Side-chain replacements in a nanobody against a thioredoxin domain-containing protein

The target was a thioredoxin domain-containing protein: MQVHLYSSSFCGACTATRAVIDQAAALVSNVDITEVNVAVHPEAAERADITATPTVVIENTAGEQVFRAEGVPTINQVLTSLALAL

The starting nanobody, numbered sequentially, was: QVQLVETGGGLVQPGGSLRLSCAASGFTGEIYLMGWARQVPGKGLEWVSYIDSDGFTFYQSSVKGRFTISRDNAKSTVYLQMNSLKPEDTAVYYCARIVLSLDSLGRLRLGKYWGQGTQVTVSS

The two are predicted to dock like this:
Amino acid sequence: MQVHLYSSSFCGACTATRAVIDQAAALVSNVDITEVNVAVHPEAAERADITATPTVVIENTAGEQVFRAEGVPTINQVLTSLALAL
Amino acid sequence: QVQLVETGGGLVQPGGSLRLSCAASGFTGEIYLMGWARQVPGKGLEWVSYIDSDGFTFYQSSVKGRFTISRDNAKSTVYLQMNSLKPEDTAVYYCARIVLSLDSLGRLRLGKYWGQGTQVTVSS
Repeated sequence: MQVHLYSSSFCGACTATRAVIDQAAALVSNVDITEVNVAVHPEAAERADITATPTVVIENTAGEQVFRAEGVPTINQVLTSLALAL
Repeated sequence: QVQLVETGGGLVQPGGSLRLSCAASGFTGEIYLMGWARQVPGKGLEWVSYIDSDGFTFYQSSVKGRFTISRDNAKSTVYLQMNSLKPEDTAVYYCARIVLSLDSLGRLRLGKYWGQGTQVTVSS
């Protein structure tokens, strides 16, 4: 399953979000984490319709989105969506 | 013994509305999400919408703005209001509940529970 973190530089909320994702990934196997800096990769951010950072998107192995949120997600939100994606 | 009981499916014309209900019983645990996945003919199972124990909601992009998920905690029931229905919404809709806990050793424990499914048909 895939976790995409869309981030920007000098973003405290993005740092907090990265920590939540890392905590959740430590509890769940087979989690691939990709961070996309929206200034470095604006075309990828546009294709994903990113309008704020941080944005977290979680996809199952079939590529279906099962979670999308702007702002810092809770550990429980990330864990429940990863469980749903298994 | 845990149970999910679904109601509210049926036949409706394009542009019409239906409301699905899913009543949960016998569940323990505070951390969960609950909602619907659907089996569209000729396609795999796809998640439609859920609401979690903190009230966070998720909608698949194809239904966002048309479907609204809500819950009544006193009745342990989740509702999916489906408006502006289209033929591509035709599917069997399964209520689902995902429950999380940590055991005494800090290990993640999860339960996945499914309802029986209810047919939604959108056709003129």

All structures and binding effects described here, however plausible, were computed rather than measured.

The first mutant combined F58M/L100Y. In the starting nanobody, the initial baseline, Phe58 of CDR2 lay against the target's strand at Gln65, Val66 and Phe67, while Leu100 of CDR3 touched its helix at Leu79 and Thr80. The pair brought a large predicted loss. No reliable complex emerged, and neither replacement could be blamed separately.

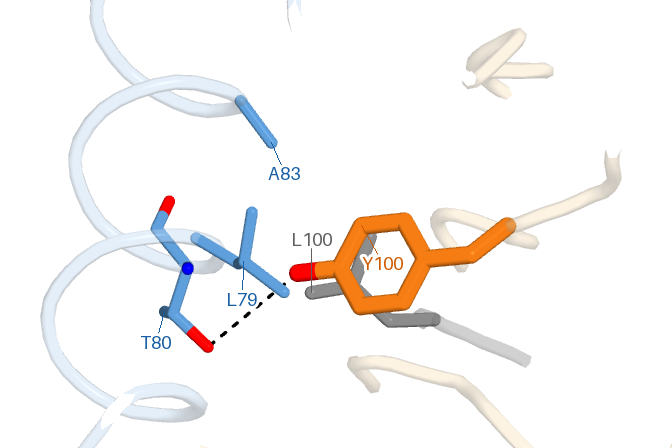
L100Y is shown near target Leu79, Thr80 and Ala83, with the old side chain gray, the new one orange and target residues blue. Here and below, any dashes link polar atoms that lie close in one sampled model; the text goes by what most predictions agree on, which may be fewer bonds.

F56T replaced a CDR2 ring that rested on target Phe67, Ala69 and Gln77. This mutant scored far below the baseline and could not be placed with confidence. Threonine was probably too small and polar to cover the surface between the target's strand and helix.

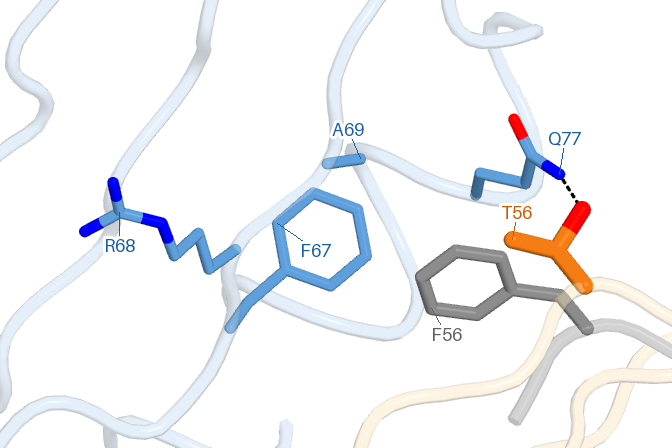
F56T is shown with target Phe67, Arg68, Ala69 and Gln77.

M34E changed a CDR1 methionine that had no consistent contact with the target. It was predicted to be strongly deleterious, leaving the binding geometry uncertain. This position usually points into a nanobody's core, where a charged glutamate could disturb the fold supporting the loops.

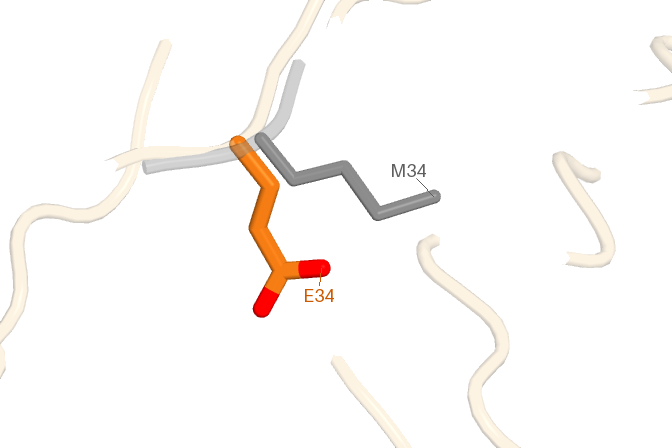
M34E is laid onto the baseline's pose, with no target residue close enough to draw.

Also in CDR1, Y32L replaced a tyrosine that only grazed target Thr80. The modelled interaction became much weaker, with no dependable placement. So faint a contact hardly explains the loss, and the ring may instead have helped shape the nanobody's loops.

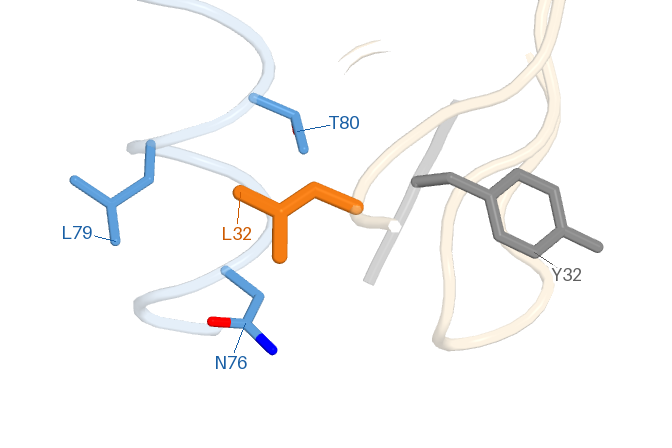
Y32L appears beside target Asn76, Leu79 and Thr80.

I31L exchanged the CDR1 isoleucine lying against target Asn76 for its isomer. The mutant scored below the baseline. Leu31 still met Asn76, and the nanobody's Tyr50 gained a hydrogen bond to target Ser81, so the contacts did not account for the decline.

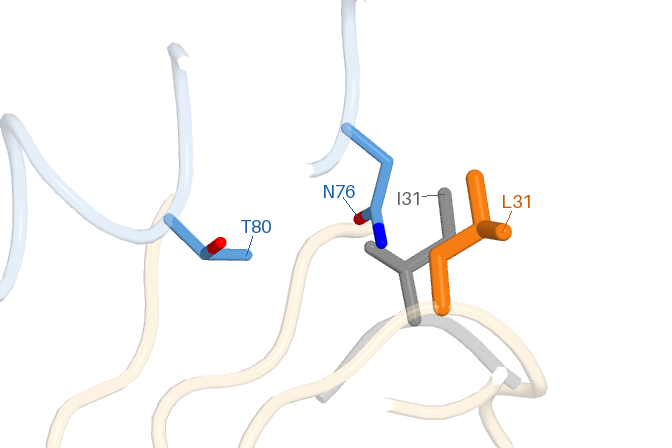
I31L is drawn with target Asn76 and Thr80.

F58V put valine in place of the CDR2 ring covering target Gln65, Val66 and Phe67. It was predicted to be very harmful, and no convincing complex formed. Hydrophobicity alone was apparently insufficient, perhaps because a short, branched side chain cannot lie along a strand as a flat ring can.

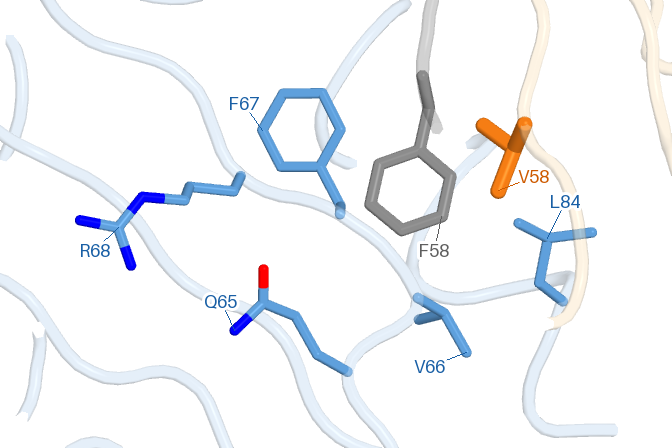
F58V is shown with target Gln65 through Arg68 and Leu84.

L110V shortened a CDR3 side chain that touched target Ala83. The replacement was predicted to be beneficial and entered the baseline. Val110 kept the same contact, suggesting that a compact hydrophobic group fitted more comfortably against this part of the helix.

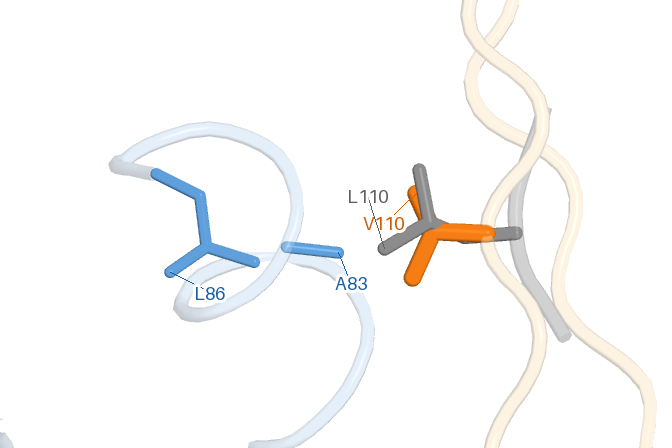
L110V appears beside target Ala83 and Leu86.

Y50V altered the CDR2 tyrosine that hydrogen-bonded to the backbone of target Val66 and leaned on Leu84. A large predicted loss followed, and the nanobody's position became uncertain. Valine lacks both the hydroxyl and the reach of tyrosine, so it probably could not link strand and helix.

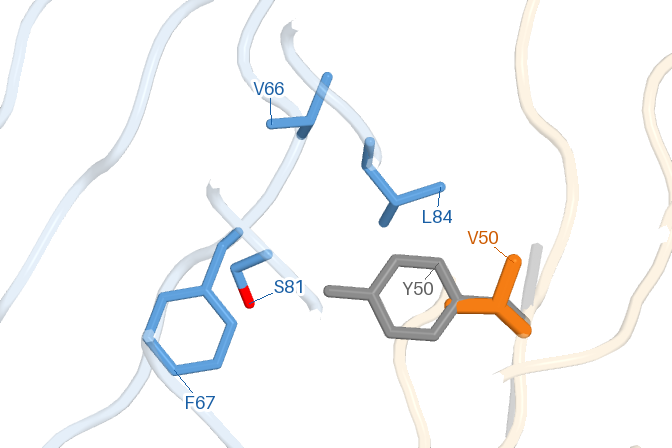
Y50V is drawn with target Val66, Phe67, Ser81 and Leu84.

Y32F/L33I changed two CDR1 neighbors: Tyr32, which brushed target Thr80, and Leu33, which sat against Thr80 and Leu84. The modelled interaction got weaker. Phe32 had no persistent target contact, Ile33 kept both partners, and the nanobody's framework Trp47 gained packing against target Glu64. The missing hydroxyl or the altered branching could have been responsible, but their effects were not separated.

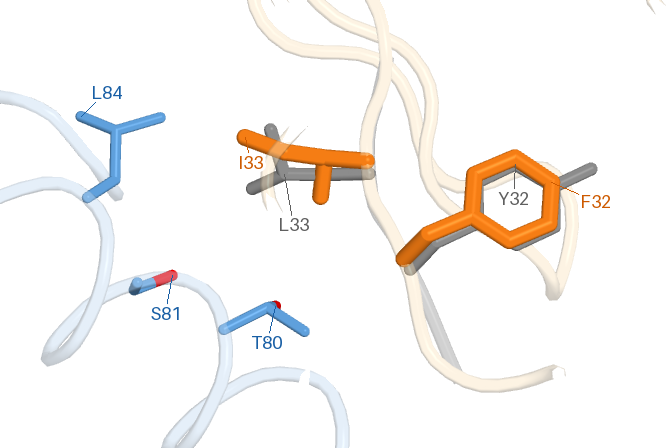
Y32F/L33I is shown near target Thr80, Ser81 and Leu84.

L33A/D52S trimmed the same leucine on target Thr80 and Leu84, along with a CDR2 aspartate that skimmed target Gln77. This mutant scored above the baseline, and both replacements were carried forward. Ala33 touched its partners only lightly, and Ser52 made no lasting target contact. Elsewhere, the nanobody's Trp47 gained packing against target Glu64, as did its Leu100 against target Ala83. Smaller side chains may have let the surrounding residues settle closer, though neither replacement could take the credit alone.

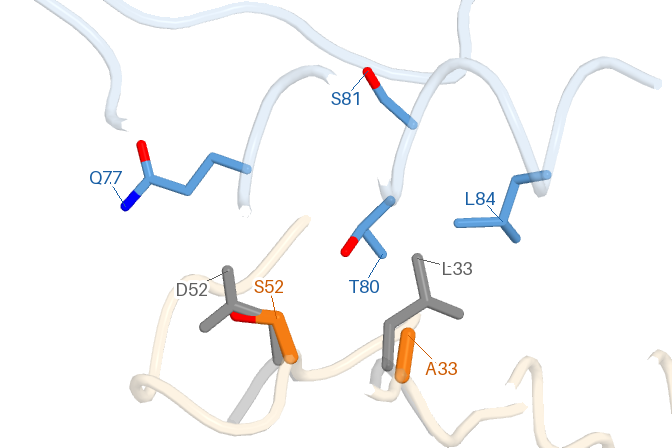
L33A/D52S appears with target Gln77, Thr80, Ser81 and Leu84.

D54F placed a ring where a CDR2 aspartate had lightly touched target Thr74 and Gln77. It was predicted to be highly deleterious. Phe54 lay against target Asn76, and the nanobody's Tyr50 gained a hydrogen bond to target Ser81. Despite these new contacts, this polar patch probably suited a small hydrogen-bond acceptor better than a bulky hydrophobic group.

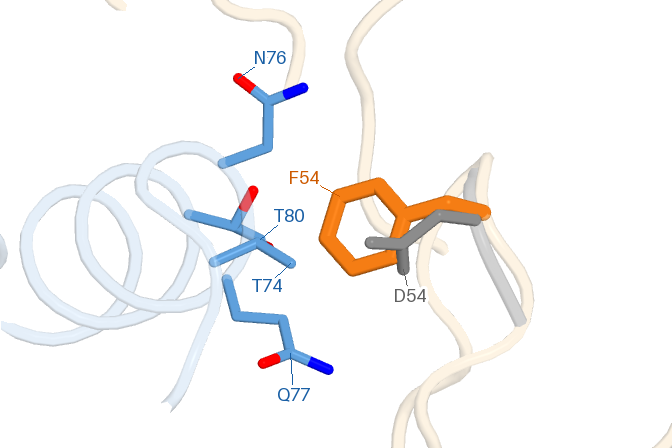
D54F is drawn with target Thr74, Asn76, Gln77 and Thr80.

F56N/K112Y replaced the CDR2 ring on target Phe67, Ala69 and Gln77, together with a CDR3 lysine that hydrogen-bonded to the target backbone at Ala83, Leu84 and Leu86. The pair scored far below the baseline and yielded no trustworthy arrangement. Losing Phe56 may have been enough, as with F56T, so the lysine's own contribution remained unknown.

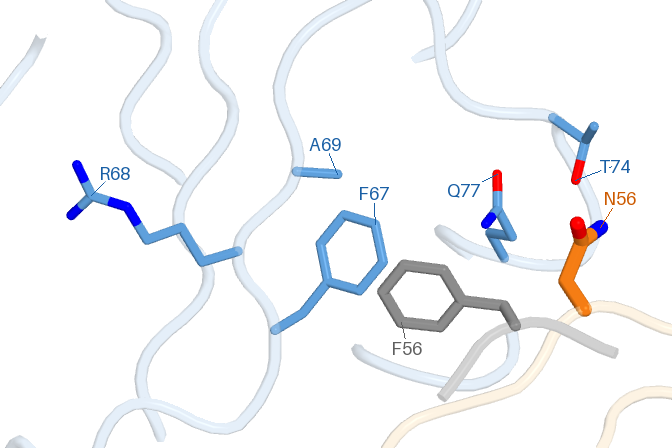
F56N is shown with target Phe67, Arg68, Ala69, Thr74 and Gln77.

L108I reshaped a CDR3 side chain in marginal contact with target Leu27, Val28 and Leu79. The replacement was predicted to be neutral and was not kept. Ile108 rested more fully on Leu27 and Leu79, but this site seemed to accept either hydrophobic shape.

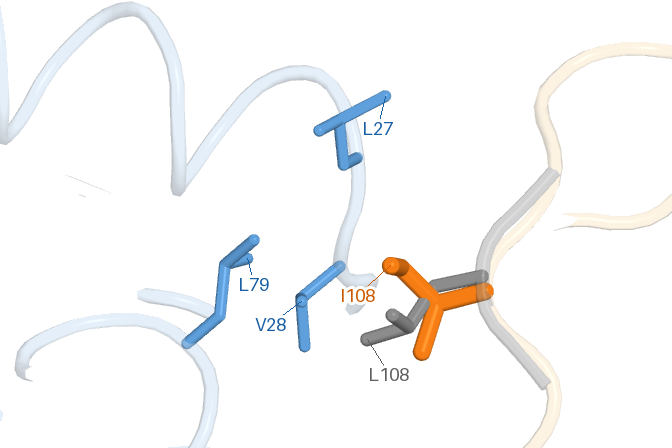
L108I appears beside target Leu27, Val28 and Leu79.

Y50F removed only the hydroxyl from the tyrosine that bonded to the backbone of target Val66 and touched Leu84. The predicted loss was large, with no well-defined complex. Because the ring remained, the result pointed to the hydrogen bond as a likely anchor.

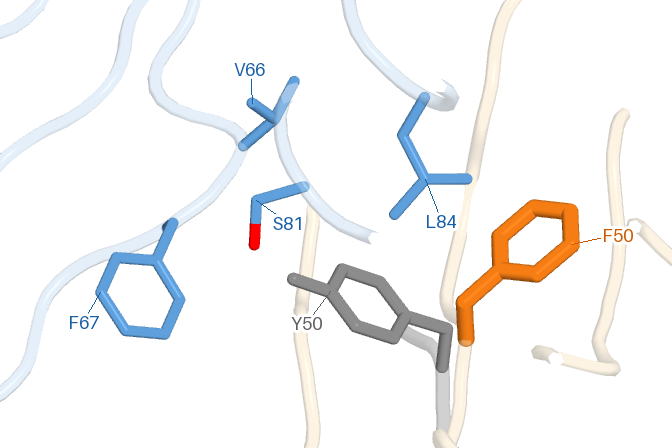
Y50F is drawn with target Val66, Phe67, Ser81 and Leu84.

Y50V was then made in the baseline containing Ala33 and Ser52, again removing the tyrosine that joined target Val66 and Leu84. The modelled interaction became far weaker. This time a complex could be examined: Val50 still touched Leu84, but the bond to Val66 was gone. The nanobody's Trp47 lost its backbone hydrogen bond and packing with target Glu64, and its Phe56 lost target Ala69, although its Leu108 gained target Leu27. Tyr50 therefore seemed to hold its neighbors in position along the strand.

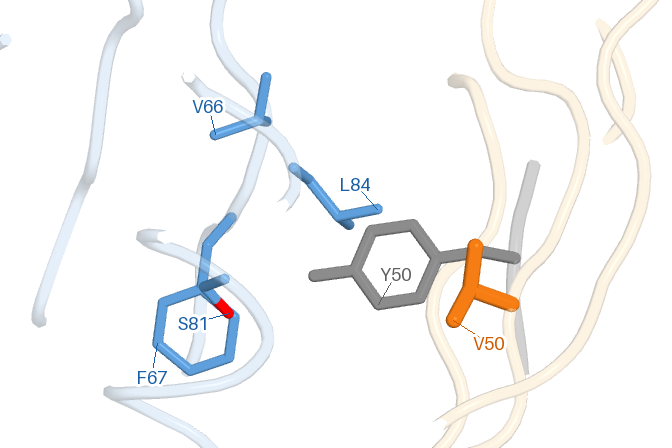
Y50V is shown near target Val66, Phe67, Ser81 and Leu84.

A33L/Y50G restored leucine where alanine grazed target Thr80 and Leu84, and removed the tyrosine side chain contacting target Val66 and Leu84. The combination was predicted to be severely harmful, and no credible placement was found. The larger residue at 33 apparently could not compensate for the missing tyrosine, in keeping with the other replacements at 50.

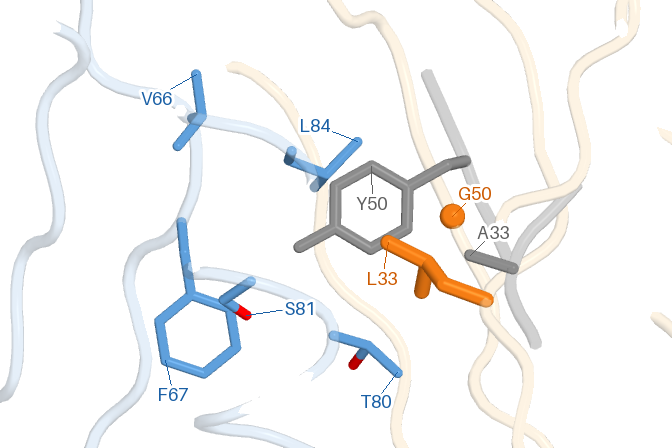
A33L/Y50G appears with target Val66, Phe67, Thr80, Ser81 and Leu84.

L100V shortened the CDR3 leucine lying across target Leu79, Thr80 and Ala83. It gave a predicted gain and was retained. Val100 touched only Thr80, while the nanobody's Asp54 gained packing against target Gln77. Less bulk against the helix may have allowed a better fit nearby, even though valine itself covered less of the target.

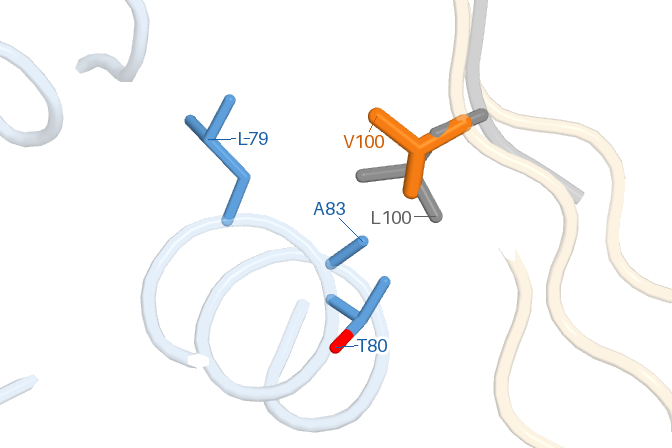
L100V is drawn with target Leu79, Thr80 and Ala83.

The best design overall carried L33A/D52S/L100V/L110V, scored far above the starting nanobody and had a confidently predicted interface: QVQLVETGGGLVQPGGSLRLSCAASGFTGEIYAMGWARQVPGKGLEWVSYISSDGFTFYQSSVKGRFTISRDNAKSTVYLQMNSLKPEDTAVYYCARIVVSLDSLGRLRVGKYWGQGTQVTVSS

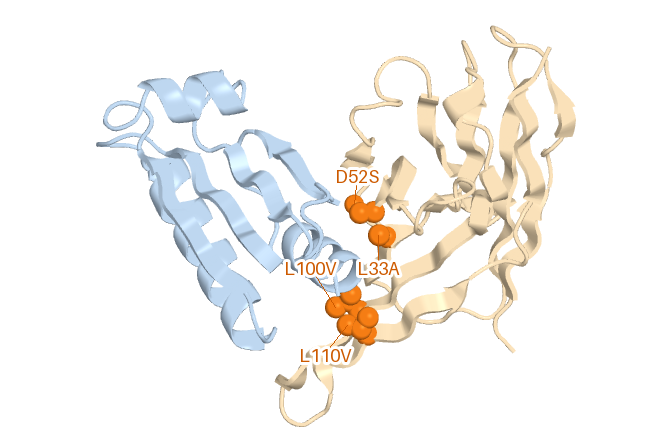
The whole final complex is shown with the target pale blue, the nanobody pale orange and the side chains that differ from the start as orange spheres.

Against this target, the predictions favored aromatic residues along the strand and compact ones against the helix. In the final model, the nanobody's Tyr50 hydrogen-bonded to the backbone of target Val66 and rested on Leu84. Its Phe56 covered target Phe67, Ala69 and Gln77, and its Phe58 covered target Gln65 through Phe67. Every mutant that replaced one of these rings brought a large predicted loss. Framework Trp47, which was never varied, engaged target Glu64 and Leu84.

Facing the helix, the preferred nanobody residues were valine at 100 and 110, isoleucine at 31, and alanine at 33 paired with serine at 52. Polar side chains met both ends of that helix: the nanobody's Asp54 hydrogen-bonded to target Thr74 and Gln77, and its Lys112, never tested alone, bonded to the backbone of target Ala83 and Leu86.

The predictions argued against removing the nanobody's Tyr50 hydroxyl, shrinking its CDR2 rings or putting a bulky hydrophobic group at 54. They also favored leaving its Tyr32 and Met34 intact, although both had little or no contact with the target. Added contacts did not reliably signal a predicted gain, and the improvements all came from reducing bulk while the aromatic residues stayed in place.